# Shaping a minibinder against a Shewanella nucleotidyltransferase family protein

The starting design is a 90-residue minibinder that lays its third and fourth helices against a Shewanella nucleotidyltransferase family protein, or possibly one domain of it. All structures and outcomes here come from computation, and none from experiment.

Target: MTQTTQSPFQTQSPLQMIALLAAGGSRRFGGAKLATPIKADNSIDDSQTGHKQTLLGVVYGRLSQVASHVGAQLVVVVGGHREAVIDGLPADAKVLDNRHWQQGMASSIGVATEYAQARGAESLMITLGDQLGLQVTDYLTLYGARAQACTRVSAYYASAPAVPAIFHRDDYTALLTLKGDRGAKALLRRRYQEGKLIAASLPRAELDIDTQEQLYDFYKI

Starting design: MTKEEFLKLLRKFLGDKEFEEFSALNGAPEKFLDRLFNLFELIIKVSKEEAKKNGEPPSKEELRQFQEKNLAVFAQAIRQQIKNSKKKQQ

The two are predicted to dock like this:
């Protein structure tokens, strides 16, 4: 073997990845929740994000800053309402299409995980497109909880570990076997109970916006 | 804040015994502490930018509580690394 252990892998991997899950159908919201325009936000200091900033666009912008700070690649998984959702993203956003989005959250995690695995990513943070309460500092706190690259970290709220969560590549097989709508919740709980997960309190993740009225209340329009 | 001030605060949250145990681990504990310090400063800087956008500046007590929350998270990570090193020695 003429390859050194560092030469070809150092130029292409390991990578840190962030996956923003945006594939859901938003049935309770009565429309494309993630594509909902945010009109009254006068704190828009980036006029280049377009004159119609959406709910997802706000979350994406925060995660883009996180990705820049930690040296991660950001990808967005789309499915339901895909055209409207994509229209709210910058043109250079990396989008992954989940054709099986109706099978539940696990299918979107699967799309993100397959991409991370194919890229040789060392870690993958799974995030949700509708957690409007989370700020850049909340995500950075998760990266601060990592003692080593292999450390698994999650948010903790509502008395349980939950996404956003940073998984190691050793978790990819388990992520690929997930089924249904529960996402990674059972896996995170198991890792937590085994002492193999650091959970950091992120109470701002508890904000649950299920209606347009709740969205407007949150932004105080 | 200086790195020395940060390490004093972190030691206070972690405890002297555990801080010494971590400092004695193989690997690069000082490099790891440098990373935590830089991340702590970044988190504080970004927190100030977030406060400006929200229009409600935090009180001194709110800022202190925010700093302590992050120091506690860092201490938790260090305790896990100490625990993991003890498993390998068994």
């Amino acid at each position: 073997m003429t390859q050194t252990t560092q030469s070809p892998f150092q130029t292409q991997s390991p990578l840190q990845m962030i996956a923003l899950l945006a594939a859901g159908g938003s049935r309770r919201f009565g429309g494309a929740k993630l594509a909902t325009p945010i009109k009254a936000d006068n704190s828009i200091d980036d006029s280049q994000t377009g004159h119609k900033q959406t709910l997802l666009g706000v979350v994406y912008g925060r995660l883009s800053q996180v990705a820049s700070h930690v040296g991660a690649q950001l990808v967005v998984v789309v499915g339901g309402h895909r055209e409207a959702v994509i229209d709210g993203l910058p043109a250079d956003a990396k989008v992954l299409d989940n054709r099986h989005w109706q099978q539940g959250m696990a299918s979107s995690i699967g799309v993100a995980t397959e991409y991370a695995q194919a890229r040789g990513a060392e870690s993958l943070m799974i995030t949700l497109g509708d957690q409007l309460g989370l700020q850049v500092t909340d995500y950075l706190t998760l990266y601060g909880a990592r003692a080593q690259a292999c450390t698994r970290v999650s948010a903790y709220y509502a008395s349980a570990p939950a996404v956003p969560a940073i998984f190691h590549r050793d978790d990819y097989t388990a992520l690929l076997t997930l089924k249904g709508d529960r996402g990674a919740k059972a896996l995170l709980r198991r890792r937590y109970q085994e002492g193999k997960l650091i959970a950091a309190s992120l109470p701002r993740a508890e904000l649950d916006i299920d209606t347009q009225e709740q969205l407007y209340d949150f932004y105080k329009i | 804040m200086t790195k020395e001030e940060f390490l004093k605060l972190l030691r206070k949250f972690l405890g002297d015994k555990e801080f010494e145990e971590f400092s004695a681990l193989n690997g690069a504990p000082e490099k790891f502490l440098d990373r935590l310090f830089n991340l702590f400063e970044l988190i504080i800087k970004v927190s100030k930018e977030e406060a400006k956008k929200n229009g409600e500046p935090p009180s001194k007590e709110e800022l202190r509580q925010f700093q302590e929350k992050n120091l506690a998270v860092f201490a938790q990570a260090i305790r896990q690394q100490i625990k993991n090193s003890k498993k390998k020695q068994q």

Binder helix 3 rests Leu39, Leu42, Ile43 and Val46 along the target helix running from Val136 to Ala145. Helix 4 lies alongside and reaches the target strand bearing Ile198.

## The two contact helices

Is the binder predicted to bind better with leucine 42 to phenylalanine, valine 73 to leucine and glutamine 76 to asparagine? Leu42 rests on target His69 and Leu140, Val73 on Thr141 and Ala145, and Gln76 on Ile198.

Result: No, predicted binding is about the same, and the starting design stays. Phe42 and Leu73 keep the same partners, Asn76 only grazes Ile198, and binder Leu39 and Ala77 each lose a contact. Small gains and losses may cancel.

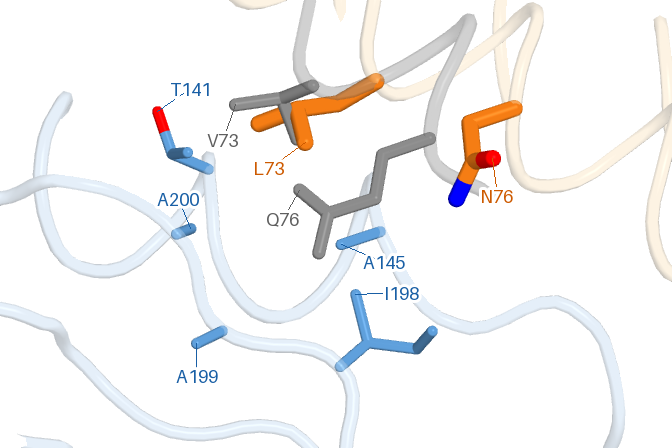
Valine 73 to leucine and glutamine 76 to asparagine near target Thr141, Ala145 and Ile198, with old side chains gray, new ones orange and target residues blue. Here and below, any dashes link polar atoms that lie close in one sampled model; some don't hold up in repeat predictions, and the text doesn't count them.

Can you tell whether leucine 39 to glutamate improves predicted affinity? Leu39 lies against target Gly144.

Result: No, predicted affinity drops, and the mutation is discarded. Glu39 hardly reaches Tyr143 and Gly144. Glycine leaves a flat patch on a helix, which probably suits a nonpolar cover better than a charge.

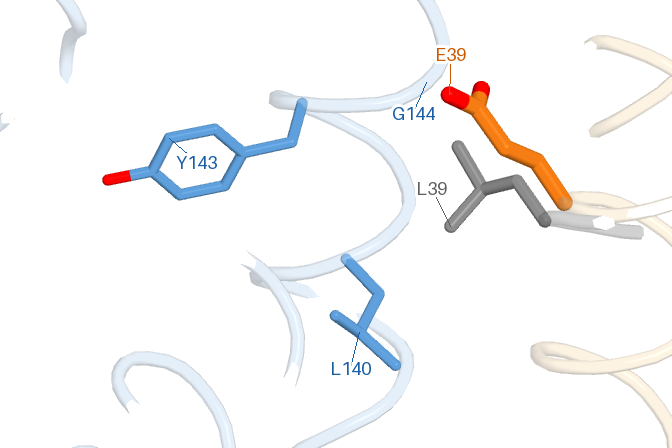
Leucine 39 to glutamate, with target Leu140, Tyr143 and Gly144.

Is the effect of glutamine 80 to tryptophan positive, negative or null? Gln80, in helix 4, leans on target Ile198.

Result: The predicted effect is positive, making this the best design so far. Trp80 covers target Ala147 as well as Ile198 and hydrogen-bonds to the backbone of Gly195. The indole likely helps by combining a broad nonpolar face with a hydrogen-bond donor.

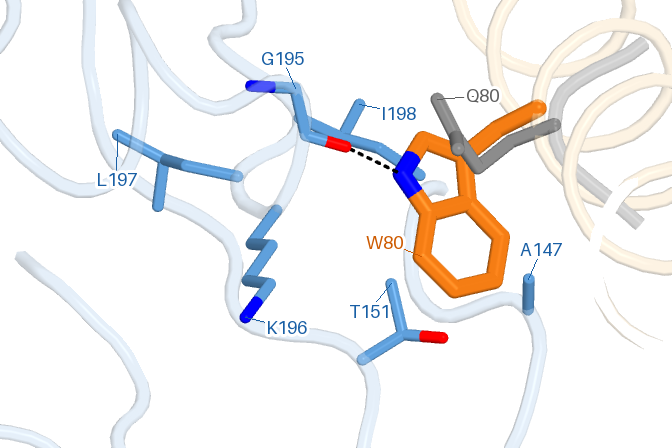
Glutamine 80 to tryptophan, with target Ala147, Gly195 and Ile198.

Is serine 47 to proline expected to increase affinity? Ser47, in helix 3, just brushes target Thr137.

Result: No, a large decrease is expected, and Ser47 stays. The variant cannot be placed reliably on the target. Proline lacks the backbone hydrogen a helix needs, so it may distort helix 3.

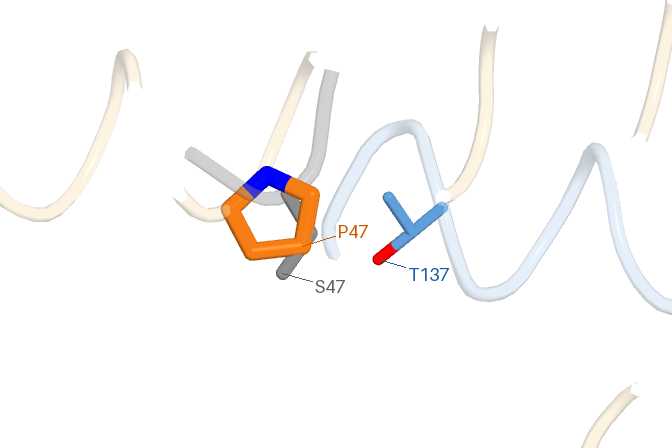
Serine 47 to proline, beside target Thr137.

Are valine 46 to isoleucine, asparagine 70 to tyrosine and tryptophan 80 to glutamine predicted to make a stronger binder or a weaker one? Val46 touches target His69, Val136, Thr137 and Leu140. Asn70 hydrogen-bonds to Thr141, and Trp80 contacts Ala147, Ile198 and Gly195.

Result: A stronger one in the prediction, and all three mutations carry forward. The binder shifts: Ile46 sits on Val136 and Thr137, Tyr70 hydrogen-bonds to Thr137, and Gln80 touches Ile198 and bonds to the Ala199 backbone. Binder Leu36 and Leu39 gain packing, while Phe66 and Val73 lose some. No single mutation can take the credit, but this arrangement evidently manages without the tryptophan.

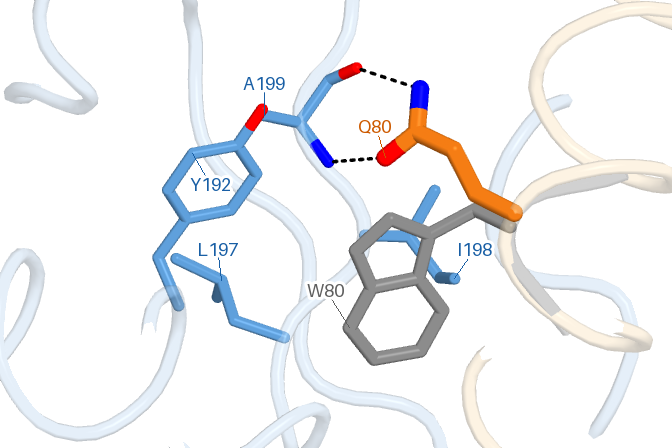
Tryptophan 80 to glutamine near target Ile198 and Ala199, with the old binder laid onto the new pose.

## Helix 3 and the loop after it

Is the binder predicted to bind better with leucine 39 to phenylalanine? Leu39 now touches target Leu140, Tyr143 and Gly144.

Result: Yes, predicted binding is better, and this becomes the best design so far. Phe39 keeps Tyr143 and Gly144 and reaches target Phe9 and Val70, while binder Asn38 also meets Phe9. Together with the glutamate variant, this suggests a site that rewards a large nonpolar side chain.

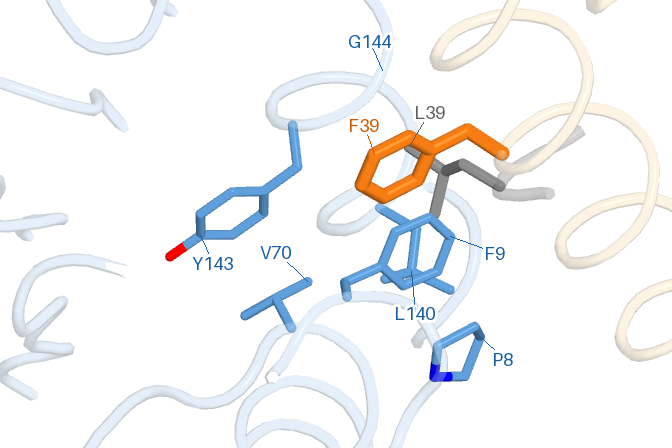
Leucine 39 to phenylalanine, among target Phe9, Val70, Tyr143 and Gly144.

Would you say lysine 53 to glutamine improves computed affinity? Lys53 sits in a binder loop and has no lasting contact with the target.

Result: No, predicted affinity is steady, and Lys53 stays. Gln53 makes no lasting contact either, so the lost charge probably matters little.

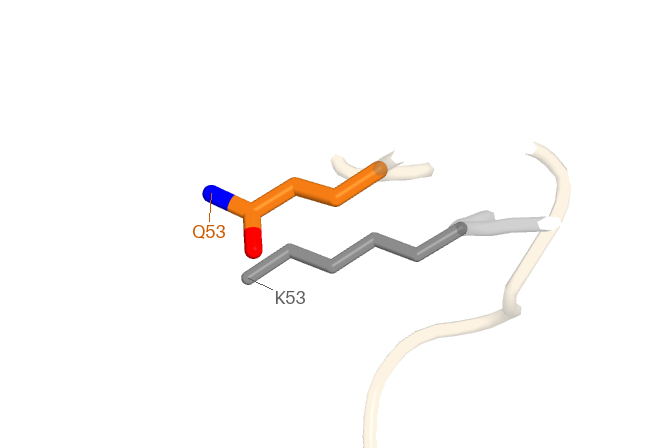
Lysine 53 to glutamine, with no target residue near enough to draw.

Is the effect of isoleucine 43 to glutamine positive, negative or null? Ile43 nestles against target Thr137 and Leu140.

Result: Strongly negative in the prediction, so Ile43 stays. No dependable binding arrangement emerges. A polar amide is probably a poor substitute for branched hydrocarbon in the middle of the interface.

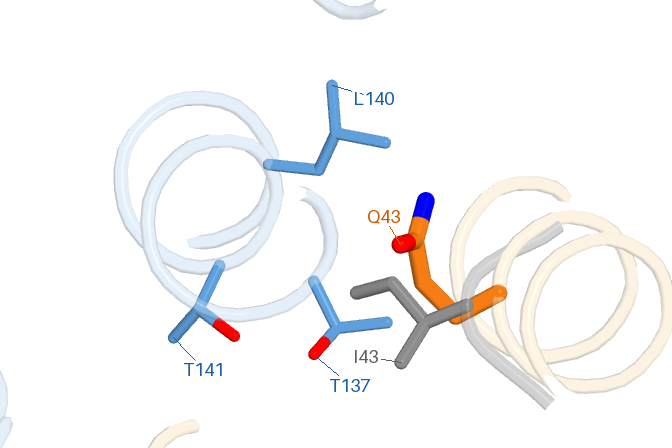
Isoleucine 43 to glutamine, with target Thr137, Leu140 and Thr141.

## Helix 4 and its neighbors

Is alanine 77 to histidine expected to increase affinity? Ala77 lightly touches target Ala145 and Ile198.

Result: No, a large decrease is expected, and the variant is set aside. His77 contacts Ala145, Arg146, Ala147 and Ile198, with hydrogen bonds to the backbone of both alanines, while binder Asn38, Phe74 and Gln81 lose packing. The new contacts do not explain the decline; perhaps the ring wedges the surfaces apart.

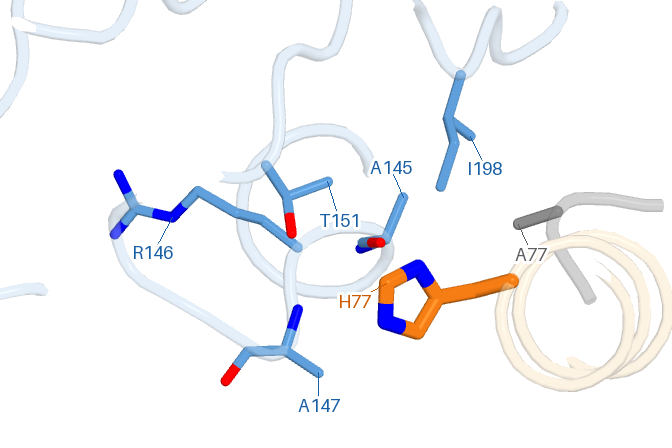
Alanine 77 to histidine, with target Ala145, Arg146, Ala147 and Ile198.

Is the binder modelled as stronger or weaker when alanine 77 to histidine joins glutamate 30 to aspartate and lysine 53 to glutamine? Of the original residues, only Ala77 comes steadily near the target, at Ala145 and Ile198.

Result: Much weaker, as modelled, and nothing is kept. Asp30 and Gln53 stay clear of the target, and His77 presses on Ala145, Ile198 and Ala200. Binder Asn38 and Phe74 again lose packing. Histidine is the likely cause, given its effect alone.

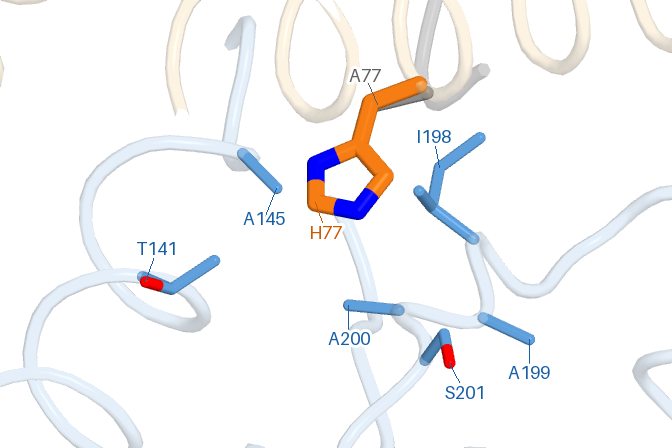
Alanine 77 to histidine in the combined variant, with target Ala145, Ile198 and Ala200.

Is the binder predicted to bind better with leucine 42 to threonine, valine 73 to leucine and asparagine 84 to leucine? Leu42 touches target Phe9, His69 and Leu140. Val73 grazes Thr141, Ala200 and Ser201, and Asn84 hydrogen-bonds to the backbone of Gly195 and Leu197.

Result: No, predicted binding is far worse, and the best design so far stands. The binder shifts and Leu73 settles on Thr141 and Ala200, but Thr42 and Leu84 disengage. Losing either the nonpolar cover or the hydrogen bonds could be responsible.

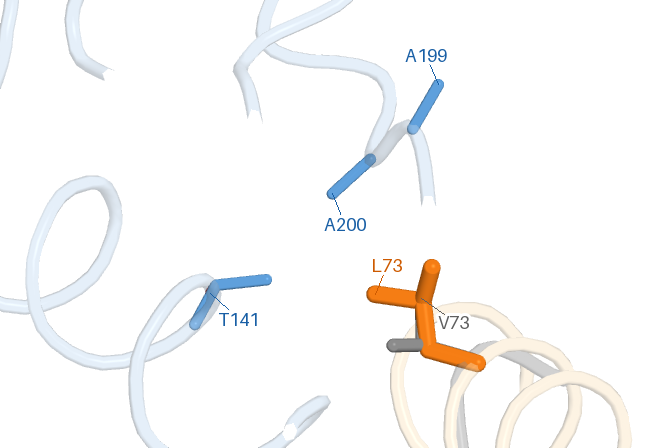
Valine 73 to leucine near target Thr141 and Ala200, with the old binder laid onto the new pose.

## The face against Thr137 and Thr141

Can you judge whether isoleucine 43 to leucine, glutamate 50 to serine and phenylalanine 74 to histidine improve predicted affinity? Ile43 rests on target Thr137 and Leu140, Glu50 skims Gln135 through Thr137, and Phe74 covers Thr141 and Gly144.

Result: No, predicted affinity drops sharply, and none is retained. The variant's position on the target is uncertain. Reshaping position 43 or making position 74 more polar could disturb the central packing, but the mutations cannot be separated.

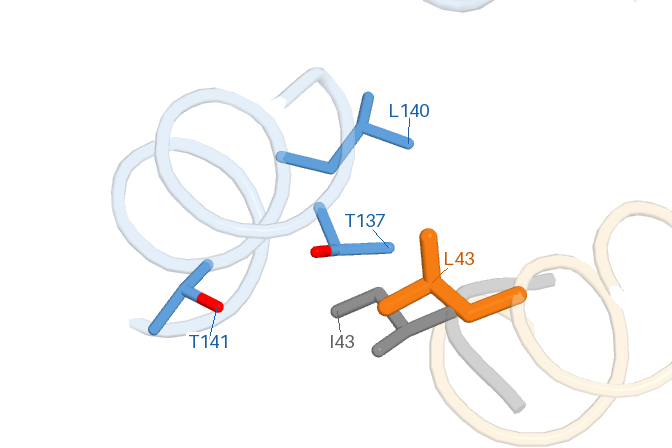
Isoleucine 43 to leucine near target Thr137, Leu140 and Thr141, with the variant laid onto the earlier design's pose.

Is the joint effect of serine 47 to lysine, valine 73 to isoleucine and glutamine 81 to tyrosine positive, negative or null? Ser47 brushes target Thr137, Val73 grazes Thr141, Ala200 and Ser201, and Gln81 touches Ala147 and Ile198.

Result: Strongly negative, by prediction, so the variant is dropped. Lys47 finds no steady partner, Ile73 meets Thr141 and Ala145, and Tyr81 meets Ala147 and Gln148. The binder shifts, with Phe39 leaving target Val70 and Asn38 leaving Phe9. The added bulk may unseat helix 3, though no one mutation can be blamed.

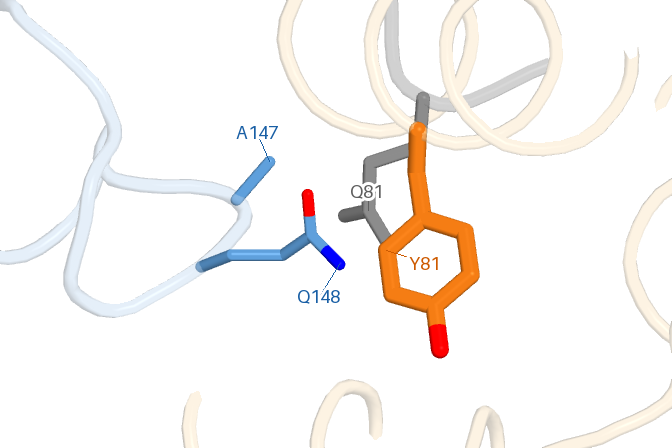
Glutamine 81 to tyrosine near target Ala147 and Gln148, with the old binder laid onto the new pose.

## The rim of the interface

Is asparagine 38 to glutamine expected to increase affinity? Asn38 lies against target Phe9.

Result: No, little change is expected, and Asn38 stays. Both Gln38 and binder Phe39 lose touch with Phe9, which suggests that this contact is dispensable.

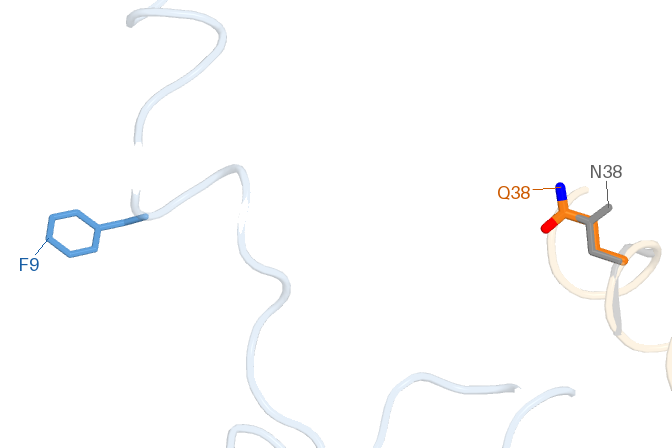
Asparagine 38 to glutamine, beside target Phe9.

Are phenylalanine 32 to valine, glutamate 50 to isoleucine and glutamine 81 to methionine predicted to make a stronger binder or a weaker one? Phe32 covers target Arg146 and Ala147, Glu50 skims Gln135 through Thr137, and Gln81 touches Ala147 and Ile198.

Result: Neither; predicted binding is about equal, and the best design so far is unchanged. Val32 hardly reaches Arg146, Ile50 meets Gln135, and Met81 keeps glutamine's partners. Extra packing by binder Phe39 and Ile43 may offset the lost ring.

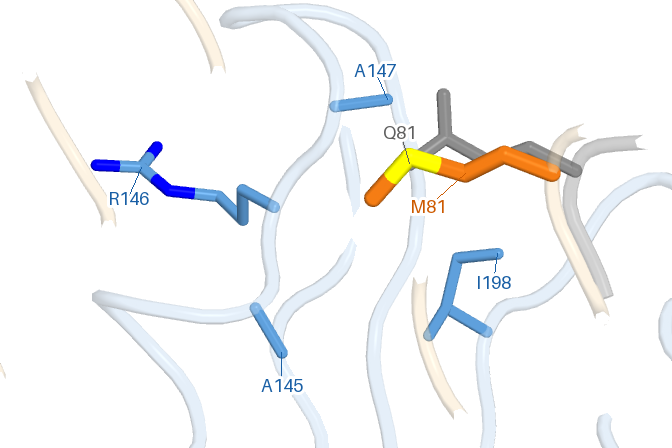
Glutamine 81 to methionine, with target Ala147 and Ile198.

## What the target wants

The best design overall carries leucine 39 to phenylalanine, valine 46 to isoleucine and asparagine 70 to tyrosine. It is predicted to bind far better than the start, with a confidently modelled interface.

Final design: MTKEEFLKLLRKFLGDKEFEEFSALNGAPEKFLDRLFNFFELIIKISKEEAKKNGEPPSKEELRQFQEKYLAVFAQAIRQQIKNSKKKQQ

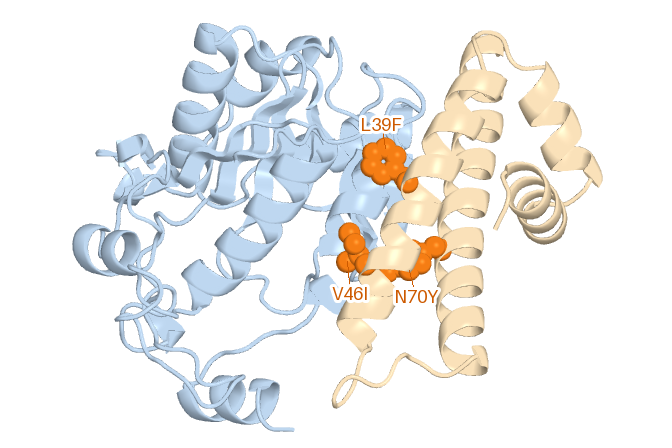
The final complex, with the target pale blue, the binder pale orange and side chains that differ from the start as orange spheres.

The predictions favor a nonpolar face against the target helix from Val136 to Gly144. On the binder, that means an aromatic ring at 39 over target Tyr143 and Gly144, and isoleucine at 43 against Thr137 and Leu140. Leu42, Ile46 and Phe74 complete the face, though none is tested alone. Around it, binder Tyr70 hydrogen-bonds to target Thr137, and Arg35, Asn84 and Lys87 bond to exposed target backbone.

The predictions also favor keeping binder position 77 small, and they tolerate glutamine at 38 or 53. They argue against a charge like glutamate at 39, a polar group at 43, proline within helix 3, and bulk that gains local contacts at the expense of the wider fit.